Substitutions in a helical minibinder directed at a putative transcriptional regulator

A site that mixes exposed aromatic and aliphatic side chains with acidic residues and loop backbone poses a chemical problem: a binder must cover the nonpolar surface without leaving the polar groups stranded. Such a site, on a putative transcriptional regulator from Bacteroides thetaiotaomicron, was the target of a 64-residue minibinder. All structures and binding outcomes were computed, and none was backed by experiment.

Target sequence: MKDSTLQKLIDDLQQAVHTFFCTIDTGYVYPDEISGINHDIYSQINKLYDRQEEVMTTDQEAALCLALLMGYSVSMYANPEDEEKRKSVLVHSHRVLNSLPSSSLKHQLQDQLLKME

Starting binder sequence: SKLTEEEKEEELQKIIENMEEYIEEIKERAAAEGEPGRDISPDDMEKLMLILKFGLIRIERLNQ

Predicted structure:
């Protein structure tokens, strides 16, 4: 099977985080369910992180940064390796933000960065 | 903000009750397996911490 496109990975991670918020907003979740959700988001973070050099445009680069930041904002795993990756994405996101024209994407990235710093 | 201090305390208590229910489930499982007082496994500890983290994230969303 061919690997998913980079854009699909970006979209899937954003959707997974959206689904997570929908899940926690509807009430009590069972421990096995929330563990599965956490592991799924963590897996998607790593898949996308490992392919970040494949971005083709500044807009895609910004969307990738946004998706990764969204994932790190809800993931529990904070070991030293994950923290270094999260810090790297924060630095990357600030660089991309400075090059973006005013847009919904820029505002979303700004808002996400403010939540995490 | 959307939540009063009392409402935040109520939501926090719900998280605590959720964690306490899971801790009782862990104790019941250990006793049923003949090991009452068994230490909480790393897997169960992760699930307890996820209950806490997800509950806190939900409170932040309600407070928007």
């Amino acid at each position: 099977m061919k690997d998913s496109t980079l854009q699909k990975l970006i979209d899937d991670l954003q959707q997974a985080v959206h689904t997570f918020f929908c899940t926690i907003d509807t009430g009590y979740v069972y421990p096995d369910e929330i563990s599965g959700i956490n592991h799924d988001i963590y897996s998607q973070i790593n898949k996308l992180y490992d392919r970040q050099e494949e971005v083709m445009t500044t807009d895609q680069e910004a969307a990738l940064c946004l998706a990764l930041l969204m994932g790190y904002s809800v993931s529990m795993y904070a070991n030293p390796e994950d923290e270094e990756k999260r810090k790297s994405v924060l630095v990357h996101s600030h660089r991309v933000l400075n090059s973006l024209p005013s847009s919904s994407l820029k505002h979303q990235l700004q808002d996400q960065l403010l939540k995490m710093e | 903000s959307k939540l009063t201090e009392e409402e935040k305390e109520e939501e926090l208590q719900k998280i605590i009750e959720n964690m306490e229910e899971y801790i009782e489930e862990i104790k019941e499982r250990a006793a049923a397996e003949g090991e009452p007082g068994r230490d909480i496994s790393p897997d169960d500890m992760e699930k307890l911490m996820l209950i806490l983290k997800f509950g806190l994230i939900r409170i932040e969303r309600l407070n928007q």

In the starting model, the binder's second helix supplied most of the interface. Its Leu50, Phe54 and Ile57 covered a nonpolar surface that included target Phe20, Ile24, Ile34 and Val74, while the first helix reached target Tyr28 and Pro31. Each trial made one substitution in the running best, initially this design.

In trial 1, judged against the running best, Phe54Trp conferred essentially no change in predicted binding. The indole kept this second-helix position's contacts with target Phe20, Ile24 and Ile34 and extended to Gly27, Tyr28 and Val29. The wider coverage brought no evident benefit, and Phe54 was retained.

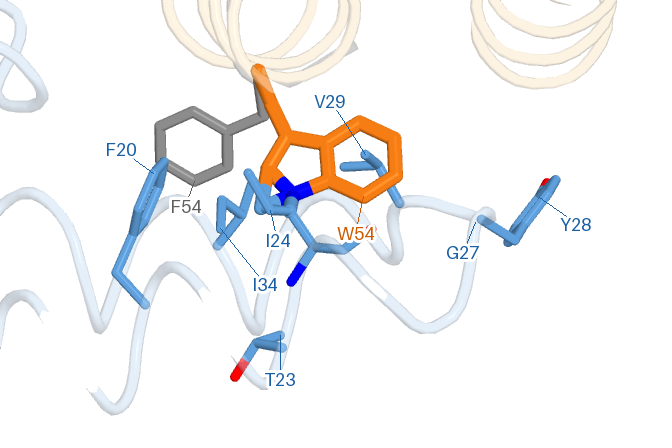
Phe54Trp is shown with target Phe20, Ile24, Tyr28 and Ile34, with the old side chain gray, the new one orange and target residues blue. These views use one predicted model apiece and draw its polar contacts as dashes; the text counts only contacts that most of the models share.

In trial 2, Ile57Lys, compared with the running best, was predicted to reduce affinity. Ile57, in the second helix, had rested against target Phe20, Phe21, Ile24 and Val74. The variant could not be placed reliably, but burying a charge among these nonpolar residues was a plausible cost.

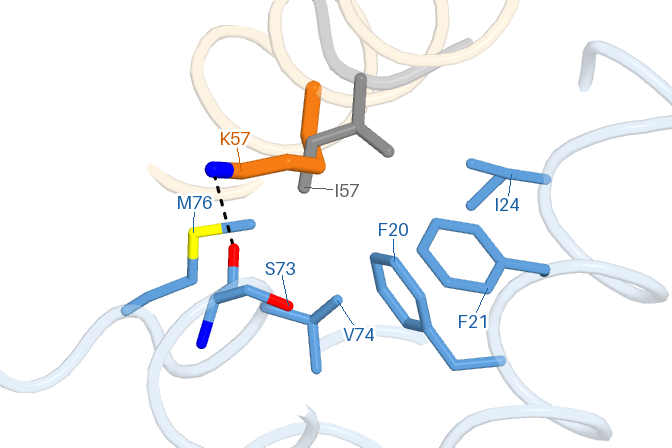
Ile57Lys is shown with target Phe20, Phe21, Ile24 and Val74.

In the modelled complex of trial 3, Lys47Glu was a strongly affinity-reducing change. Lys47, in the second helix, had lain against target Pro31, Asp32 and Ser35 and formed a salt bridge with Asp32. No dependable binding geometry emerged for the variant, although the charge reversal probably replaced attraction with repulsion.

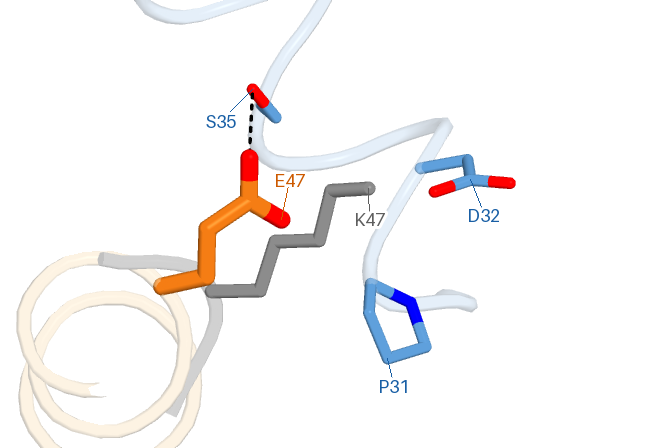
Lys47Glu is shown with target Pro31, Asp32 and Ser35.

In trial 4, predicted binding strength for Lys53Phe seemed higher than for the running best. Lysine at this second-helix position had contacted only target Met76, whereas phenylalanine also covered Val74 and Ser75. The broad ring apparently buried this helix-loop junction well enough to outweigh a lost contact between binder Ile57 and target Ile24. Lys53Phe was carried forward.

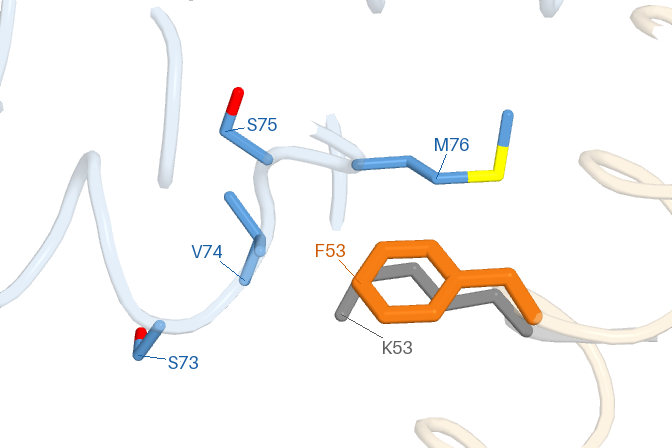
Lys53Phe is shown with target Val74, Ser75 and Met76.

In trial 5, Ile57Pro was assessed against the running best, and its predicted binding was judged far worse. Ile57 had been in contact with target Phe20 and Val74, and the variant's placement was uncertain. Proline lacks the amide hydrogen needed for helical hydrogen bonding and probably distorted the main binding helix.

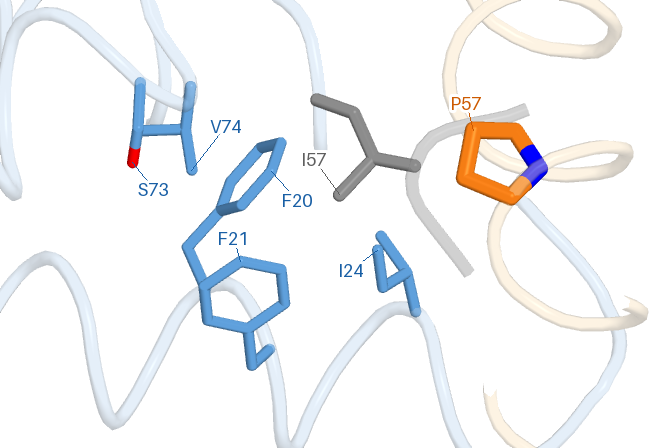
Ile57Pro is shown with target Phe20, Phe21, Ile24 and Val74.

In trial 6, judged against the running best, Phe53Leu conferred diminished predicted binding. Leucine kept the contact with target Met76 but, like the original lysine, missed Val74 and Ser75. This suggested that the reach of the ring mattered beyond hydrophobicity alone.

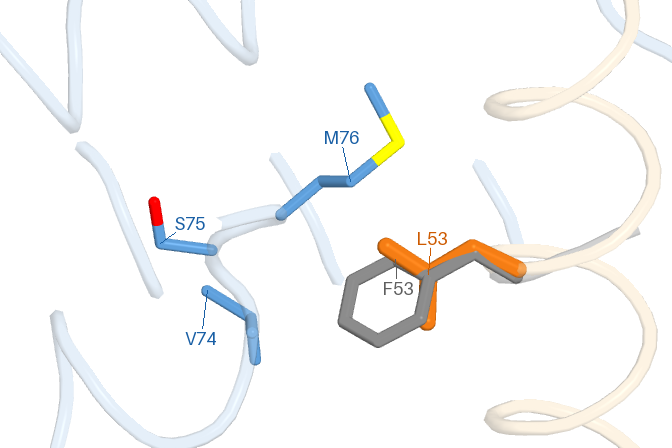
Phe53Leu is shown with target Val74, Ser75 and Met76.

In trial 7, Tyr22Met was predicted to reduce affinity relative to the running best. Both side chains met target Pro31 from the first helix. However, binder Asn18 lost its hydrogen bond to the backbone of target Val29, and binder Glu21 lost its hydrogen bond and packing with target Tyr28. The tyrosine may therefore have helped to position its neighbours.

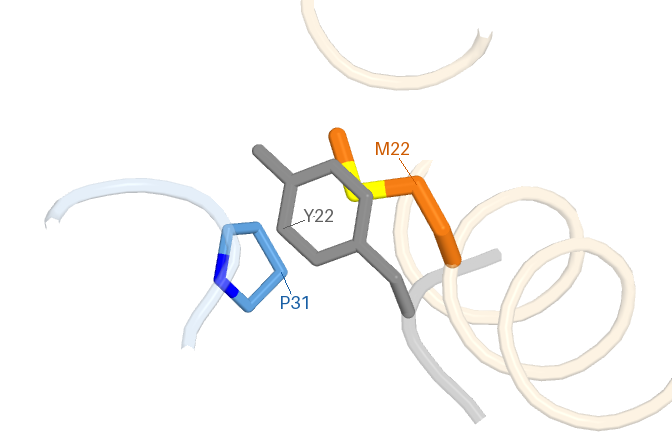
Tyr22Met is shown with target Pro31.

In the modelled complex of trial 8, Glu21Asp was a strongly affinity-enhancing change. Both acids, on the first helix, lay against target Tyr28 and hydrogen-bonded to it, while elsewhere binder Ile57 gained contact with target Phe21. The shorter side chain may have given up less flexibility on binding, but the contacts did not explain so large a gain. Glu21Asp was carried forward alongside Lys53Phe.

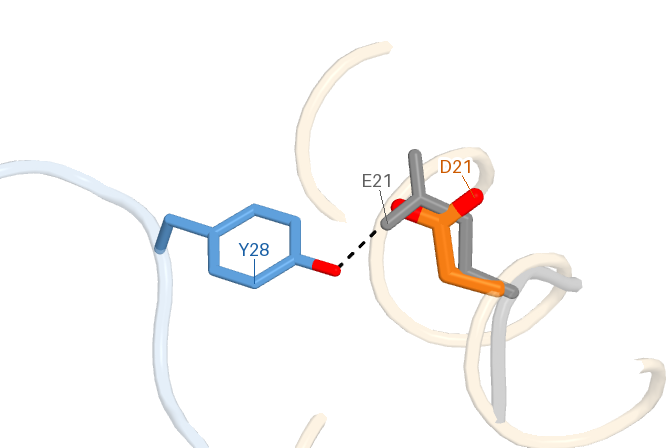
Glu21Asp is shown with target Tyr28.

In trial 9, computed binding strength for Lys47Gly seemed far lower than for the running best. Glycine only grazed target Pro31, forfeiting the Asp32 salt bridge and the Ser35 contact. Binder Leu50 and Ile51 now met Pro31, but binder Ile57 lost target Phe20, Phe21 and Val74. This pattern suggested a shifted second helix, which glycine may also have destabilized.

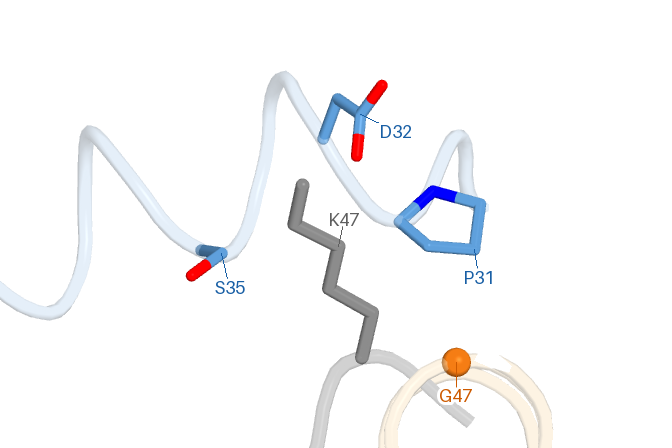
Lys47Gly is shown with target Pro31, Asp32 and Ser35.

In trial 10, Phe54Thr was assessed against the running best, and its predicted binding was judged better. Threonine contacted target Phe20, Ile24 and Ile34 just as phenylalanine had, so the contacts offered no direct explanation. A compact residue possibly let the helix settle with less crowding. Phe54Thr was incorporated into the running best.

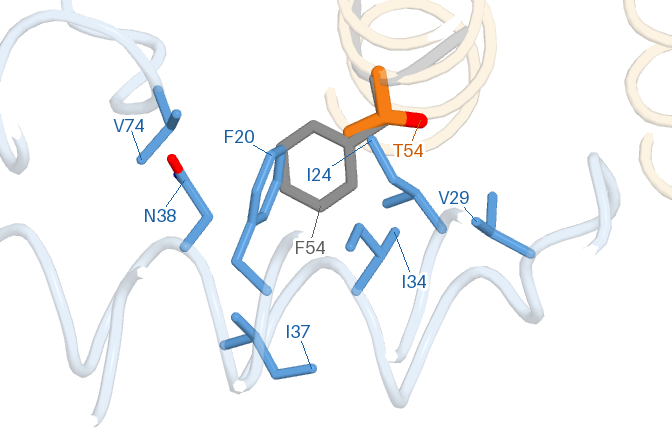
Phe54Thr is shown with target Phe20, Ile24 and Ile34.

In trial 11, judged against the running best, Lys47Leu conferred diminished predicted binding. Leucine retained target Pro31 but lost Ser35 and the salt bridge to Asp32. Binder Ile51 gained contact with Pro31, while binder Met49 parted from target Met76. Nonpolar bulk apparently could not replace the charge pair.

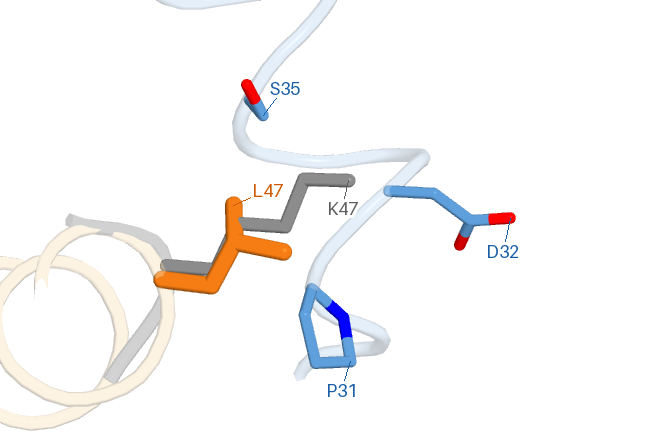
Lys47Leu is shown with target Pro31, Asp32 and Ser35.

In trial 12, Lys14Tyr, compared with the running best, was predicted to reduce affinity greatly. Lys14, in the first helix, had scarcely reached target Gly27, whereas tyrosine lay against it and hydrogen-bonded to its backbone. Binder Glu46 also gained contacts with target Met76 and Tyr77, and binder Lys47 packed against target Asp32. These gains were apparently outweighed as binder Asp21 disengaged from target Tyr28 and binder Asn18 lost its hydrogen bond to target Val29.

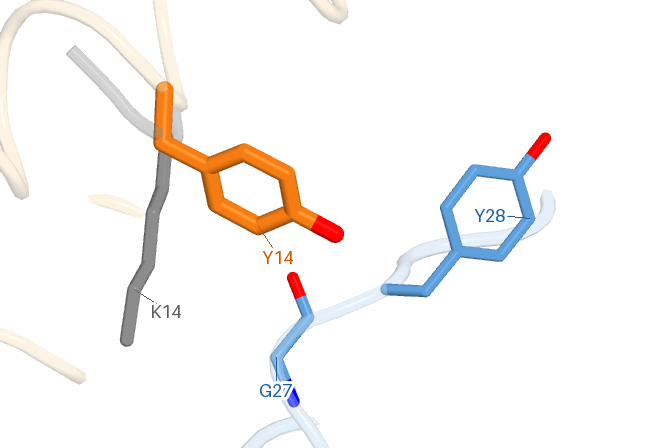
Lys14Tyr is shown with target Gly27 and Tyr28.

In the modelled complex of trial 13, Thr54Trp was a strongly affinity-reducing change. Tryptophan kept target Phe20, Ile24 and Ile34 and added Ile37 and Asn38, perhaps at the price of crowding. Its neutral result in trial 1 had come against another bulky residue, phenylalanine, and before positions 21 and 53 had changed.

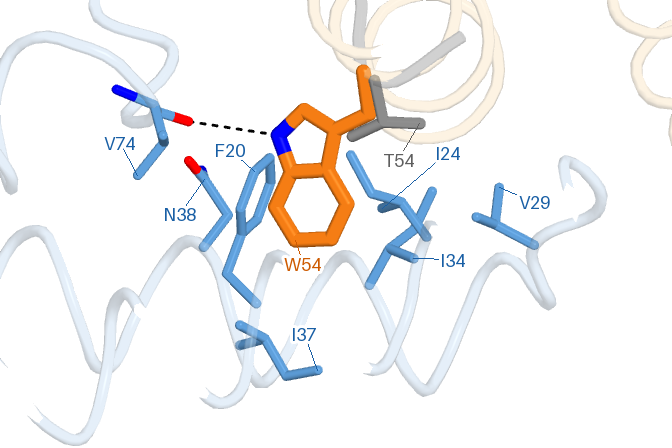
Thr54Trp is shown with target Phe20, Ile24, Ile34, Ile37 and Asn38.

In trial 14, predicted binding strength for Thr54Tyr seemed far lower than for the running best. Both residues contacted target Phe20, Ile24 and Ile34, which left the difference unexplained by contacts. Renewed bulk, together with a hydroxyl projecting farther into nonpolar surroundings, was a possible cause.

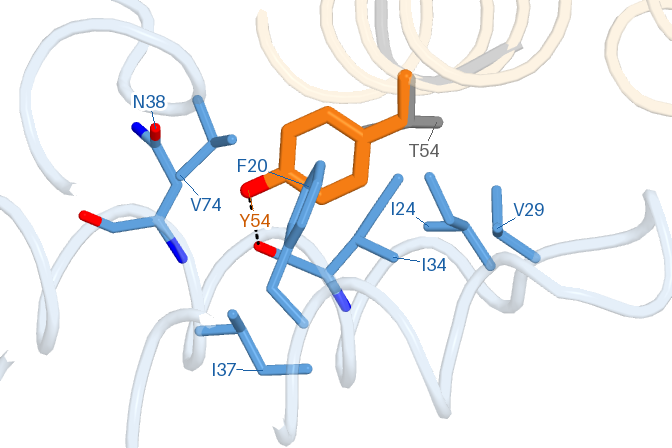
Thr54Tyr is shown with target Phe20, Ile24 and Ile34.

In trial 15, Arg61Lys was assessed against the running best, and its predicted binding was judged about equivalent. Near the end of the second helix, either long cationic side chain leaned on target Phe21, suggesting that the guanidinium group was dispensable. Arg61 was retained.

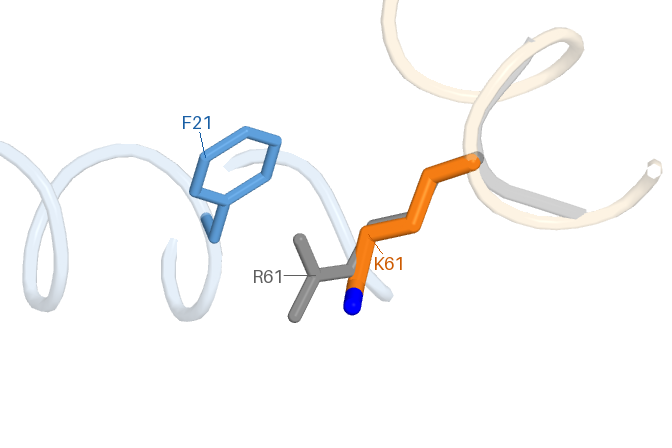
Arg61Lys is shown with target Phe21.

In trial 16, judged against the running best, Lys14Leu conferred diminished predicted binding. Leucine replaced a glancing contact with target Gly27 by packing against Gly27 and Tyr28. Binder Asn18 moved its hydrogen bond from the backbone of target Val29 to that of Gly27, and its packing from Tyr28 to Val29, while binder Asp21 lost its hydrogen bond to Tyr28. As with tyrosine, closer contact here seemed to disturb the neighbouring polar interactions.

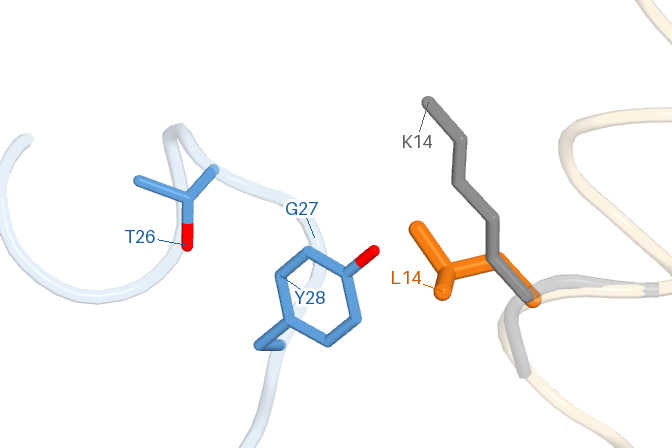
Lys14Leu is shown with target Thr26, Gly27 and Tyr28.

The best design overall was Glu21Asp/Lys53Phe/Phe54Thr. It was predicted to bind far better than the starting design, and its interface was modelled with confidence.

Final binder sequence: SKLTEEEKEEELQKIIENMEDYIEEIKERAAAEGEPGRDISPDDMEKLMLILFTGLIRIERLNQ

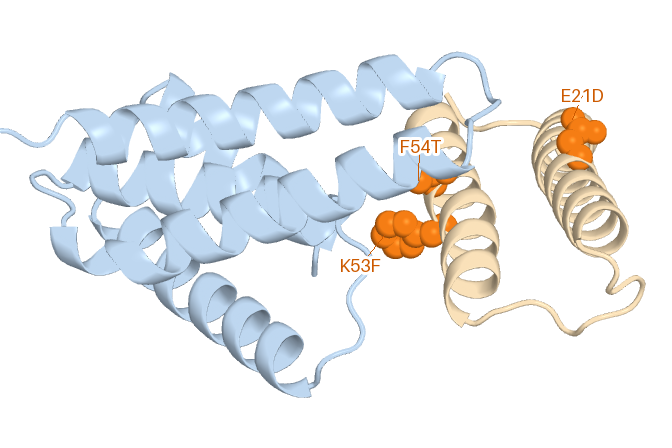
The whole final complex is shown with the target pale blue, the binder pale orange and the Glu21Asp/Lys53Phe/Phe54Thr side chains as orange spheres.

For this target, the predictions favored a second helix that matched the nonpolar surface in size as well as chemistry. This meant an aromatic ring at position 53 over target Val74, Ser75 and Met76, compact threonine at 54 against target Phe20, Ile24 and Ile34, and an aliphatic residue at 57 against target Phe20 and Val74. A positive charge was favored at 47, opposite target Asp32, and either arginine or lysine served at 61. Binder Leu50, against target Ile34 and Met76, and binder Arg58, hydrogen-bonded to the backbone of target Ile24 and Asp25, also formed part of the interface but were not varied.

On the first helix, the predictions favored a short acid at 21 bonded to target Tyr28, tyrosine at 22 against target Pro31, and an undisturbed hydrogen bond from Asn18 to the backbone of target Val29. They disfavored removing or reversing the charge at 47, lysine or proline at 57, aromatic bulk at 54, and tyrosine or leucine at 14, where added contacts came at the expense of existing hydrogen bonds.